Scientist: The target is a redoxin domain-containing protein from an Actinomycetes bacterium.

Its sequence is: MTGCSASSTSNTSDTGYISGDGSTVLVAPEERGEAISLAGETLDGTPLDIASWQGKPVVINLWASWCGPCRSEASELENSYLQFKDQGVEFLGLNTRDGLAAAKAFNERFKVSYPSIRDKDGQLTLVFGNLGPAATPSTIILDSDGRVAARILGPTTESELRVVIAAVLESES

The starting minibinder is: QLSLEELLYIESILEIIFQIAFYYLYLARYYDDSEAEKIIDELFDVLDPPHDYVQEIIYELEEEELNS

All structures and outcomes here are predicted rather than measured, and real binding may differ.

What does the binder mutation Phe22Ser do?

Colleague: It is predicted to diminish binding sharply. Phe22, on the binder's first helix, rests against the target's Leu62, Trp66, Thr96, Arg97, Ala134 and Ala135. With serine, no reliable complex emerges, probably because such a small polar side chain leaves that pocket empty. The starting sequence remains the working design.

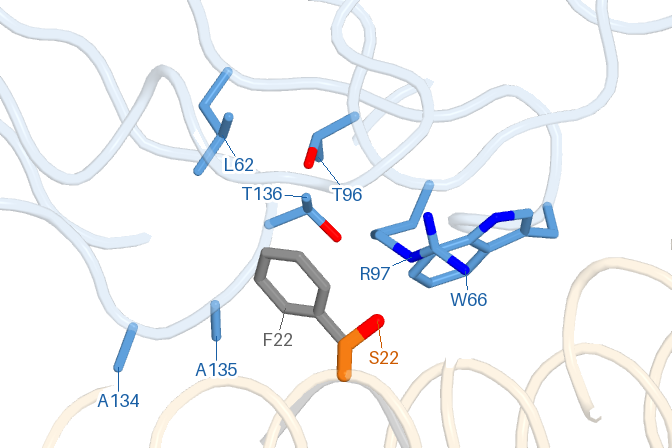
Phe22Ser near target Trp66, Thr96 and Ala134, with the old side chain gray, the new one orange and target residues blue. These views use one predicted model apiece and draw its polar contacts as dashes; the text goes by what most predictions agree on, which may be fewer bonds.

Scientist: What about Glu11Tyr, Phe18Tyr, Glu37Gln and Asp41Tyr together?

Colleague: The calculation disfavors them, so they are dropped. Binder positions 11 and 41 give up salt bridges to the target's Arg71 and Arg97, and their tyrosines hydrogen bond to the backbone of its Ser65 and Asp121. The binder's Tyr18 still leans on target Trp66, but its Phe44 no longer does, and position 37 contributes little contact either way. No single mutation can be blamed.

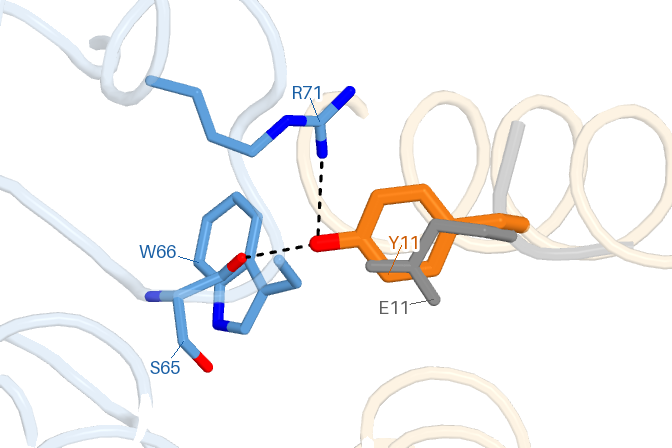
Glu11Tyr beside target Ser65, Trp66 and Arg71.

Scientist: And Ile39Ala, Phe44His, Asp45Glu and Tyr59Trp, on the second helix?

Colleague: This set is predicted to diminish binding and is discarded. The binder's His44 gains a hydrogen bond to the backbone of target Arg97, but binder positions 45 and 48 lose their salt bridges to that arginine, which may be the cost. Trp59 retains most of the tyrosine's contacts with a target helix, missing Phe110. Position 39 makes no lasting contact.

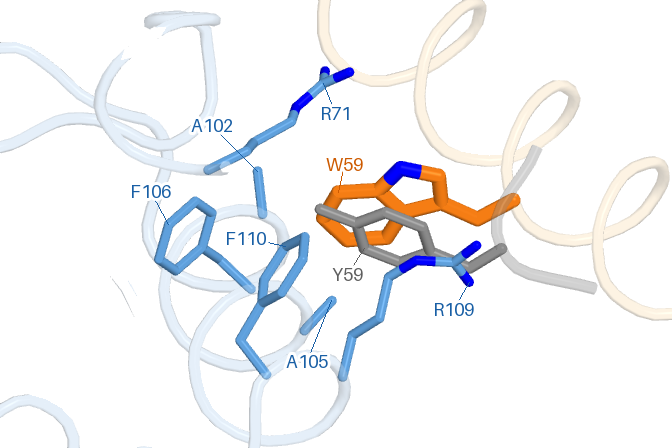
Tyr59Trp against target Ala105, Phe106, Arg109 and Phe110.

Scientist: How do Phe22Tyr and Tyr53Phe fare?

Colleague: They are favored by the calculation, and both enter the working design. The binder's Tyr22 keeps a ring in the pocket and adds a hydrogen bond to target Thr96, though it loses touch with Leu62. Its hydroxyl seems to suit a pocket that is partly polar. Position 53 has no steady contact with the target, so Tyr22 is the likelier cause, although it is not tested alone.

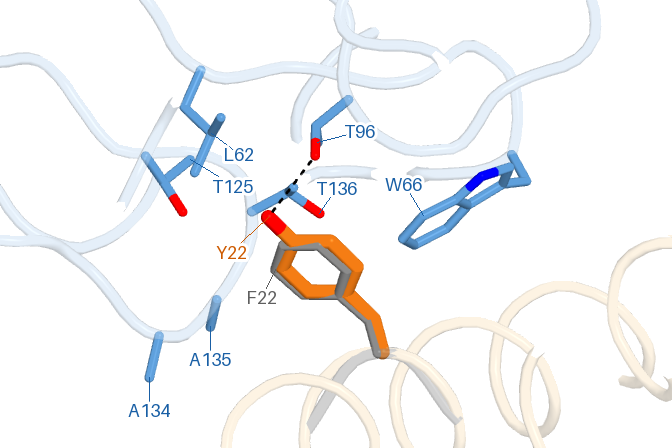
Phe22Tyr among target Leu62, Trp66, Thr96 and Ala134.

Scientist: What happens with the charge reversal Glu11Arg?

Colleague: It is predicted to boost binding greatly, and it is kept. A salt bridge to target Arg71 gives way to two arginines lying against each other, while the binder's Glu15 loses contact with target Cys67 and Gly68. Arginines can stack their flat ends despite their like charges, but the contacts do not really explain so large a gain.

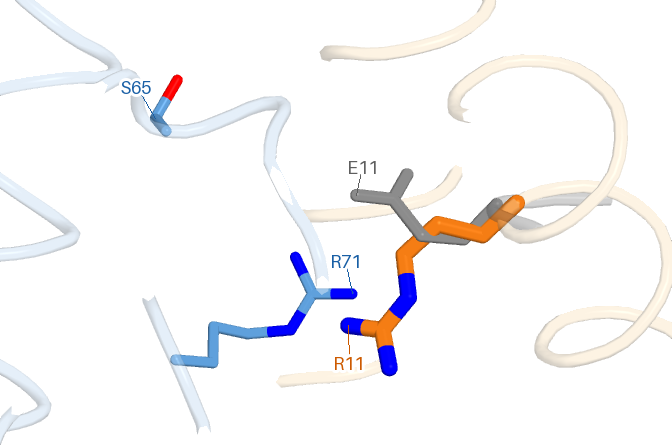
Glu11Arg beside target Ser65 and Arg71.

Scientist: Then what of Arg11Asp with Gln19His?

Colleague: The calculation strongly disfavors the pair, so neither stays. The binder's short Asp11 makes no stable contact with target Arg71, despite the opposite charge. Its Gln19 hydrogen bonds to both the side chain and backbone of target Thr136, whereas histidine only rests on Trp66. Binder Tyr22 and Tyr23 also leave target Ala134, suggesting that the first helix sits less snugly.

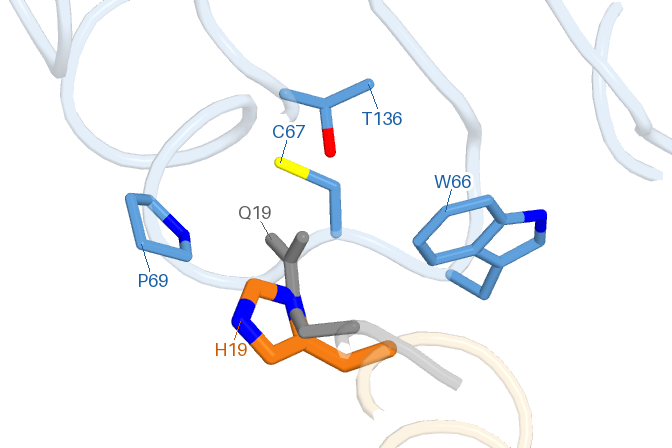
Gln19His near target Trp66, Cys67, Pro69 and Thr136.

Scientist: Does Glu63Asp make a difference?

Colleague: Predicted binding is about the same, and the working design keeps its glutamate. Either acid at this binder position forms a salt bridge with target Arg109. A long, flexible arginine can presumably adjust to a shorter partner.

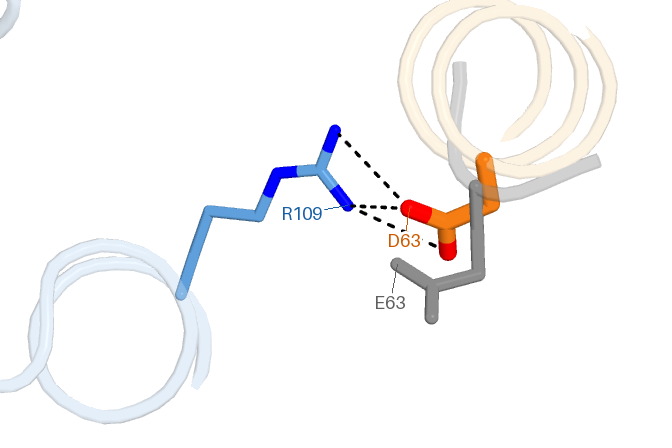
Glu63Asp beside target Arg109.

Scientist: How about Tyr22Leu with Glu62Asp?

Colleague: Predicted binding is greatly diminished, and both are set aside. The binder's Asp62 preserves the salt bridge to target Arg109, but Leu22 touches only target Trp66, giving up the rest of the pocket and the hydrogen bond to Thr96. Binder Asp48 also loses its bridge to target Arg97. Being hydrophobic seems insufficient at position 22 without the reach of a ring.

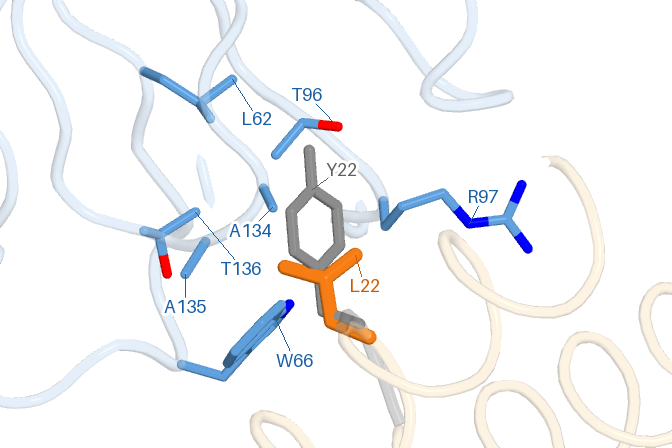
Tyr22Leu among target Trp66, Thr96, Arg97 and Ala134.

Scientist: The next round combines Tyr26His, Asp52His, Tyr59Trp and Leu66Ala. What comes of it?

Colleague: The calculation favors it, and all of them join the working design. The binder's His26 stays on target Ala134, and His52 settles on target Ala102, which the aspartate only grazes. Tyr59 in this background touches just target Arg109, while tryptophan also covers Ala105, Phe106 and Phe110. Binder Tyr30 picks up target Leu131, and binder position 66 makes no lasting contact. Broader packing may explain the gain, but the credit cannot be divided.

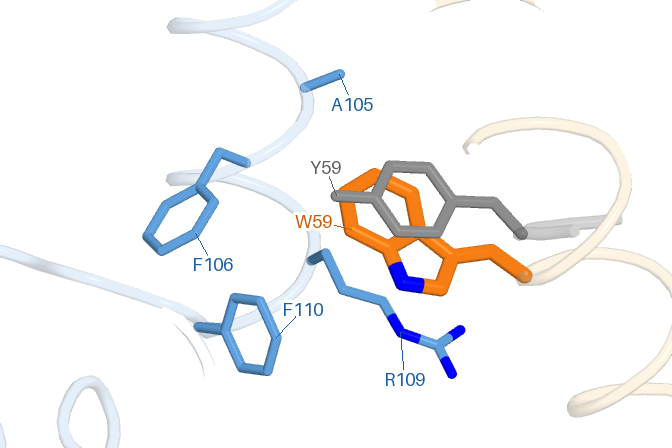
Tyr59Trp against target Ala105, Phe106, Arg109 and Phe110.

Scientist: What do Leu7Tyr and Phe44His do?

Colleague: They are predicted to diminish binding severely and are not retained. Binder position 7 stays clear of the target. His44 hydrogen bonds to the backbone of target Arg97 but loses the phenylalanine's contact with target Trp66. The binder's Asp45 bridge to Arg97 and its Tyr22 hydrogen bond to target Thr96 vanish too. Both sets containing His44 fare badly, hinting that a nonpolar ring suits this spot.

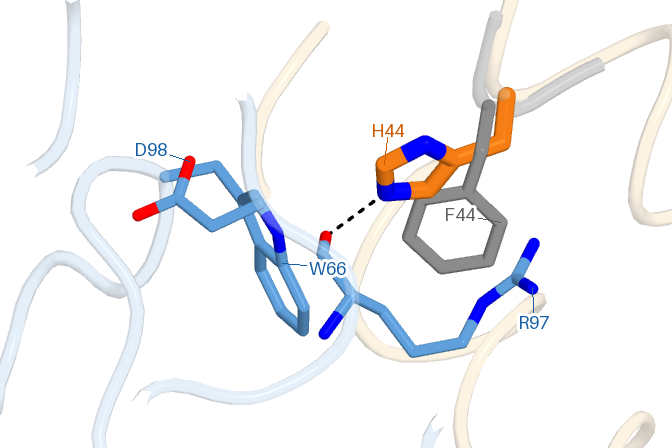
Phe44His near target Trp66, Arg97 and Asp98.

Scientist: And Asp48Leu with Trp59Tyr?

Colleague: These are predicted to boost binding, and the working design takes both. The binder's Asp48 pairs with target Arg97 but also sits near the negative Asp98 of the target. Leucine gives up the salt bridge, removes that likely repulsion and nestles against target Trp66 and Asp98. Binder Tyr59 covers less than tryptophan, touching target Arg109 and Phe110, so the contacts point toward Leu48.

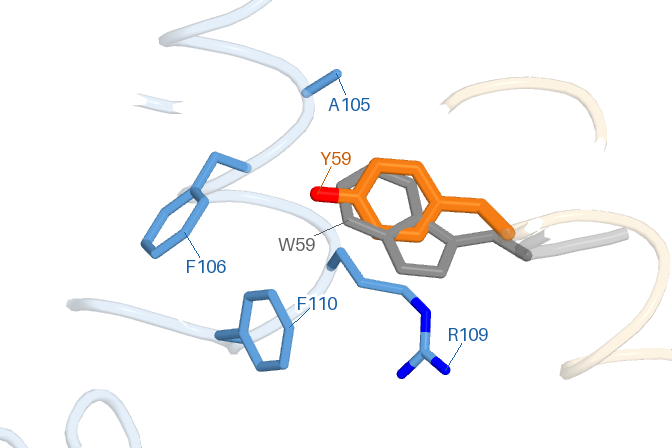
Trp59Tyr against target Ala105, Phe106, Arg109 and Phe110.

Scientist: What is the effect of Gln19Thr, Tyr22Gln, His26Val and Arg29Ile?

Colleague: They are heavily disfavored by the calculation and dropped. A row of hydrogen bonds from the first helix disappears: binder Gln19 to target Thr136, Tyr22 to Thr96, His26 to Thr125, and Arg29 to the backbone of Asp121 and Gly122. The binder's new Gln22 does bond to the target's Thr136 backbone, but fills less of the pocket. The other, shorter replacements only brush the surface.

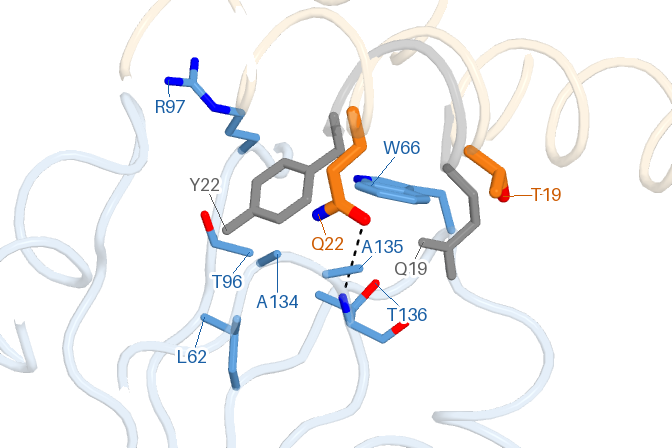
Tyr22Gln and Gln19Thr near target Trp66, Thr96, Ala135 and Thr136.

Scientist: How does Arg29Met with Tyr59Trp compare?

Colleague: The calculation is essentially indifferent, so the working design stands. The binder's Met29 loses the arginine's backbone hydrogen bonds but lies along target Gly122 and Gln123, so packing from a long side chain may compensate. Binder Trp59 keeps target Arg109 and trades Phe110 for Ala105.

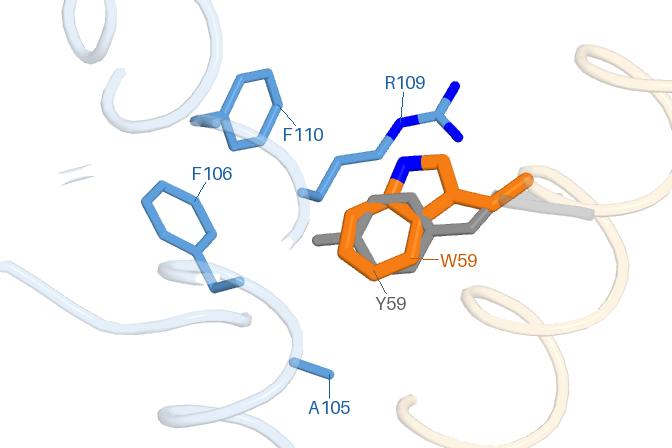
Tyr59Trp from the pair with Arg29Met, near target Ala105, Arg109 and Phe110.

Scientist: And Tyr59Trp alone?

Colleague: It leaves predicted binding about level, so tyrosine stays. The binder's ring again exchanges target Phe110 for Ala105 while holding Arg109. Either aromatic seems to serve, which supports Asp48Leu as the source of the gain when it arrives alongside Trp59Tyr.

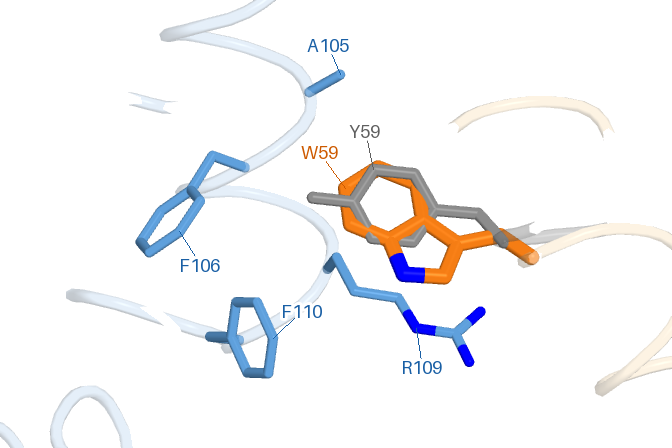
Tyr59Trp alone, against target Ala105, Phe106, Arg109 and Phe110.

Scientist: What if Tyr23Glu accompanies Tyr59Trp?

Colleague: There is no appreciable change in predicted binding, and neither is adopted. The binder's Tyr23 rests on target Ala134, whereas glutamate just skims Ala134 and Ala135. Binder His26 also loses its hydrogen bond to target Thr125, and Trp59 behaves as before. Neither lost contact appears essential.

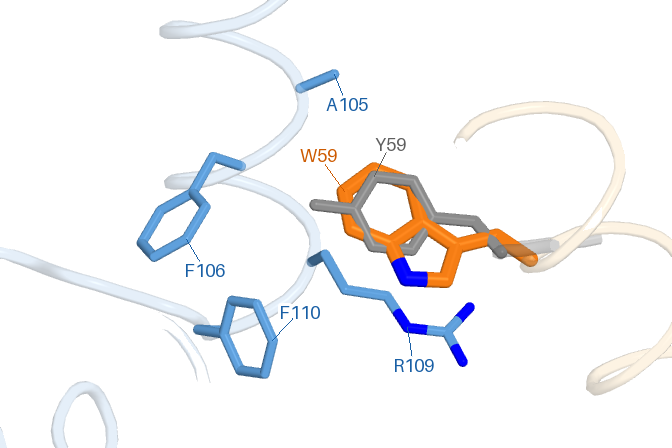
Tyr59Trp from the pair with Tyr23Glu, near target Ala105, Arg109 and Phe110.

Scientist: What about Phe44Asp with Tyr59Leu?

Colleague: The pair is predicted to diminish binding by a wide margin and is discarded. The binder's Asp44 gains a salt bridge to target Arg97 but abandons Trp66, and binder Tyr22 loses its hydrogen bond to target Thr96. Leu59 keeps target Arg109 but not Phe110. Both positions lose an aromatic ring, and the new charge pair apparently cannot make up for that.

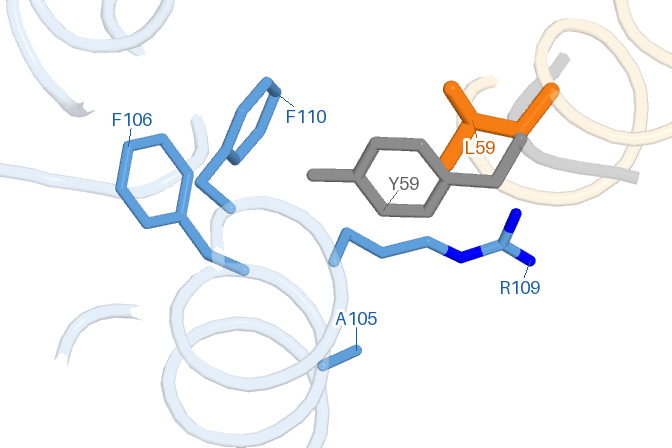
Tyr59Leu near target Ala105, Phe106, Arg109 and Phe110.

Scientist: How do Arg11Trp, Tyr22Phe, Leu48Lys and Glu62His come out?

Colleague: The calculation disfavors them strongly, and the working design is unchanged. No trustworthy binding arrangement is found, so the new contacts are unknown. The set removes the binder's arginine beside target Arg71, its hydroxyl for Thr96 and its acid at position 62 for Arg109, and may put a positive charge near Arg97. Phe22 occupies the pocket in the starting design, so it is unlikely to be the whole cause.

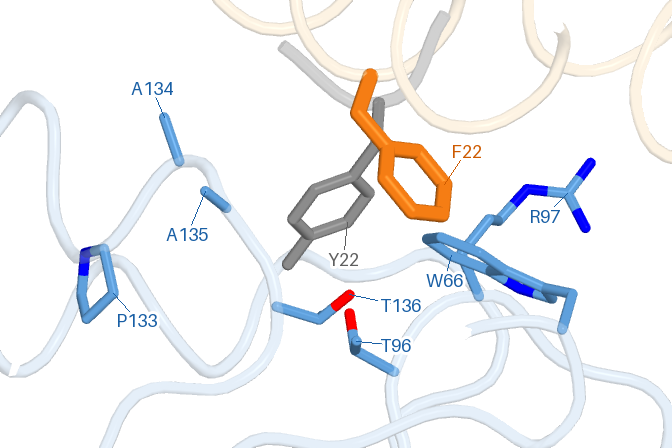
Tyr22Phe, laid onto the earlier design's pose, among target Trp66, Thr96, Arg97 and Ala134.

Scientist: And Glu15Ala with His51Phe?

Colleague: Predicted binding is much diminished, so neither is kept. In the working design, binder Glu15 lies on target Trp66 and forms a salt bridge with Arg71. Alanine loses the bridge and scarcely reaches the tryptophan. Binder Phe51 contacts target Ser65 and Trp66, but binder Leu48 slips off Trp66. The lost acid may matter, especially with binder Arg11 also near target Arg71, though the two mutations cannot be separated.

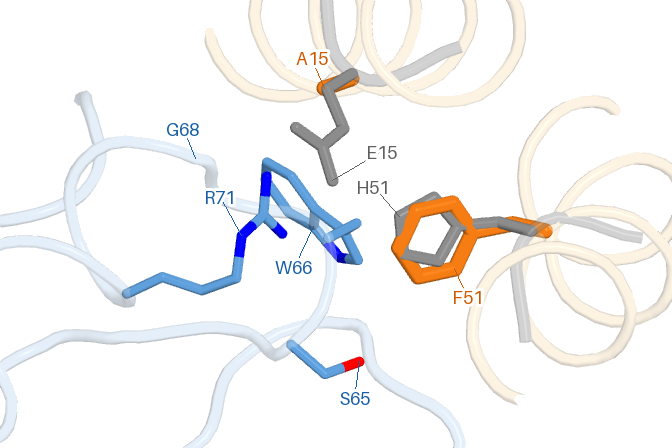
Glu15Ala and His51Phe near target Ser65, Trp66, Gly68 and Arg71.

Scientist: Which design comes out best overall?

Colleague: The one carrying Glu11Arg, Phe22Tyr, Tyr26His, Asp48Leu, Asp52His, Tyr53Phe and Leu66Ala. It is predicted to bind far better than the start, with a confidently modelled interface.

Its sequence is: QLSLEELLYIRSILEIIFQIAYYYLHLARYYDDSEAEKIIDELFDVLLPPHHFVQEIIYELEEEEANS

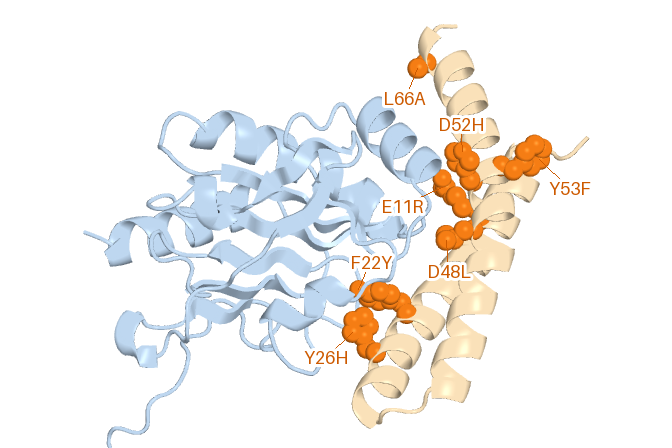
The final complex, with the target pale blue, the binder pale orange and side chains that differ from the start as orange spheres.

Scientist: So what does this target want from a binder?

Colleague: The predictions favor an aromatic ring at binder position 22, preferably tyrosine, filling the pocket by target Trp66, Thr96 and Ala134. Trp66 is the hub, surrounded also by the binder's Glu15, Phe18, Gln19, Phe44, Leu48 and His51. The favored designs hold target Thr136 with binder Gln19, Arg97 with Asp41 and Asp45, and Arg71 with Glu15 and, less intuitively, Arg11. Target Arg109 suits tyrosine or tryptophan at binder position 59 with an acid nearby, while binder positions 23 and 29 allow some variety.

The predictions argue against small or nonaromatic residues at binder position 22, polar replacements for Phe44, and an acid at 48 beside target Asp98, though most of that evidence comes from combined mutations. They also caution against choosing by charge alone, since good packing here can outweigh a salt bridge.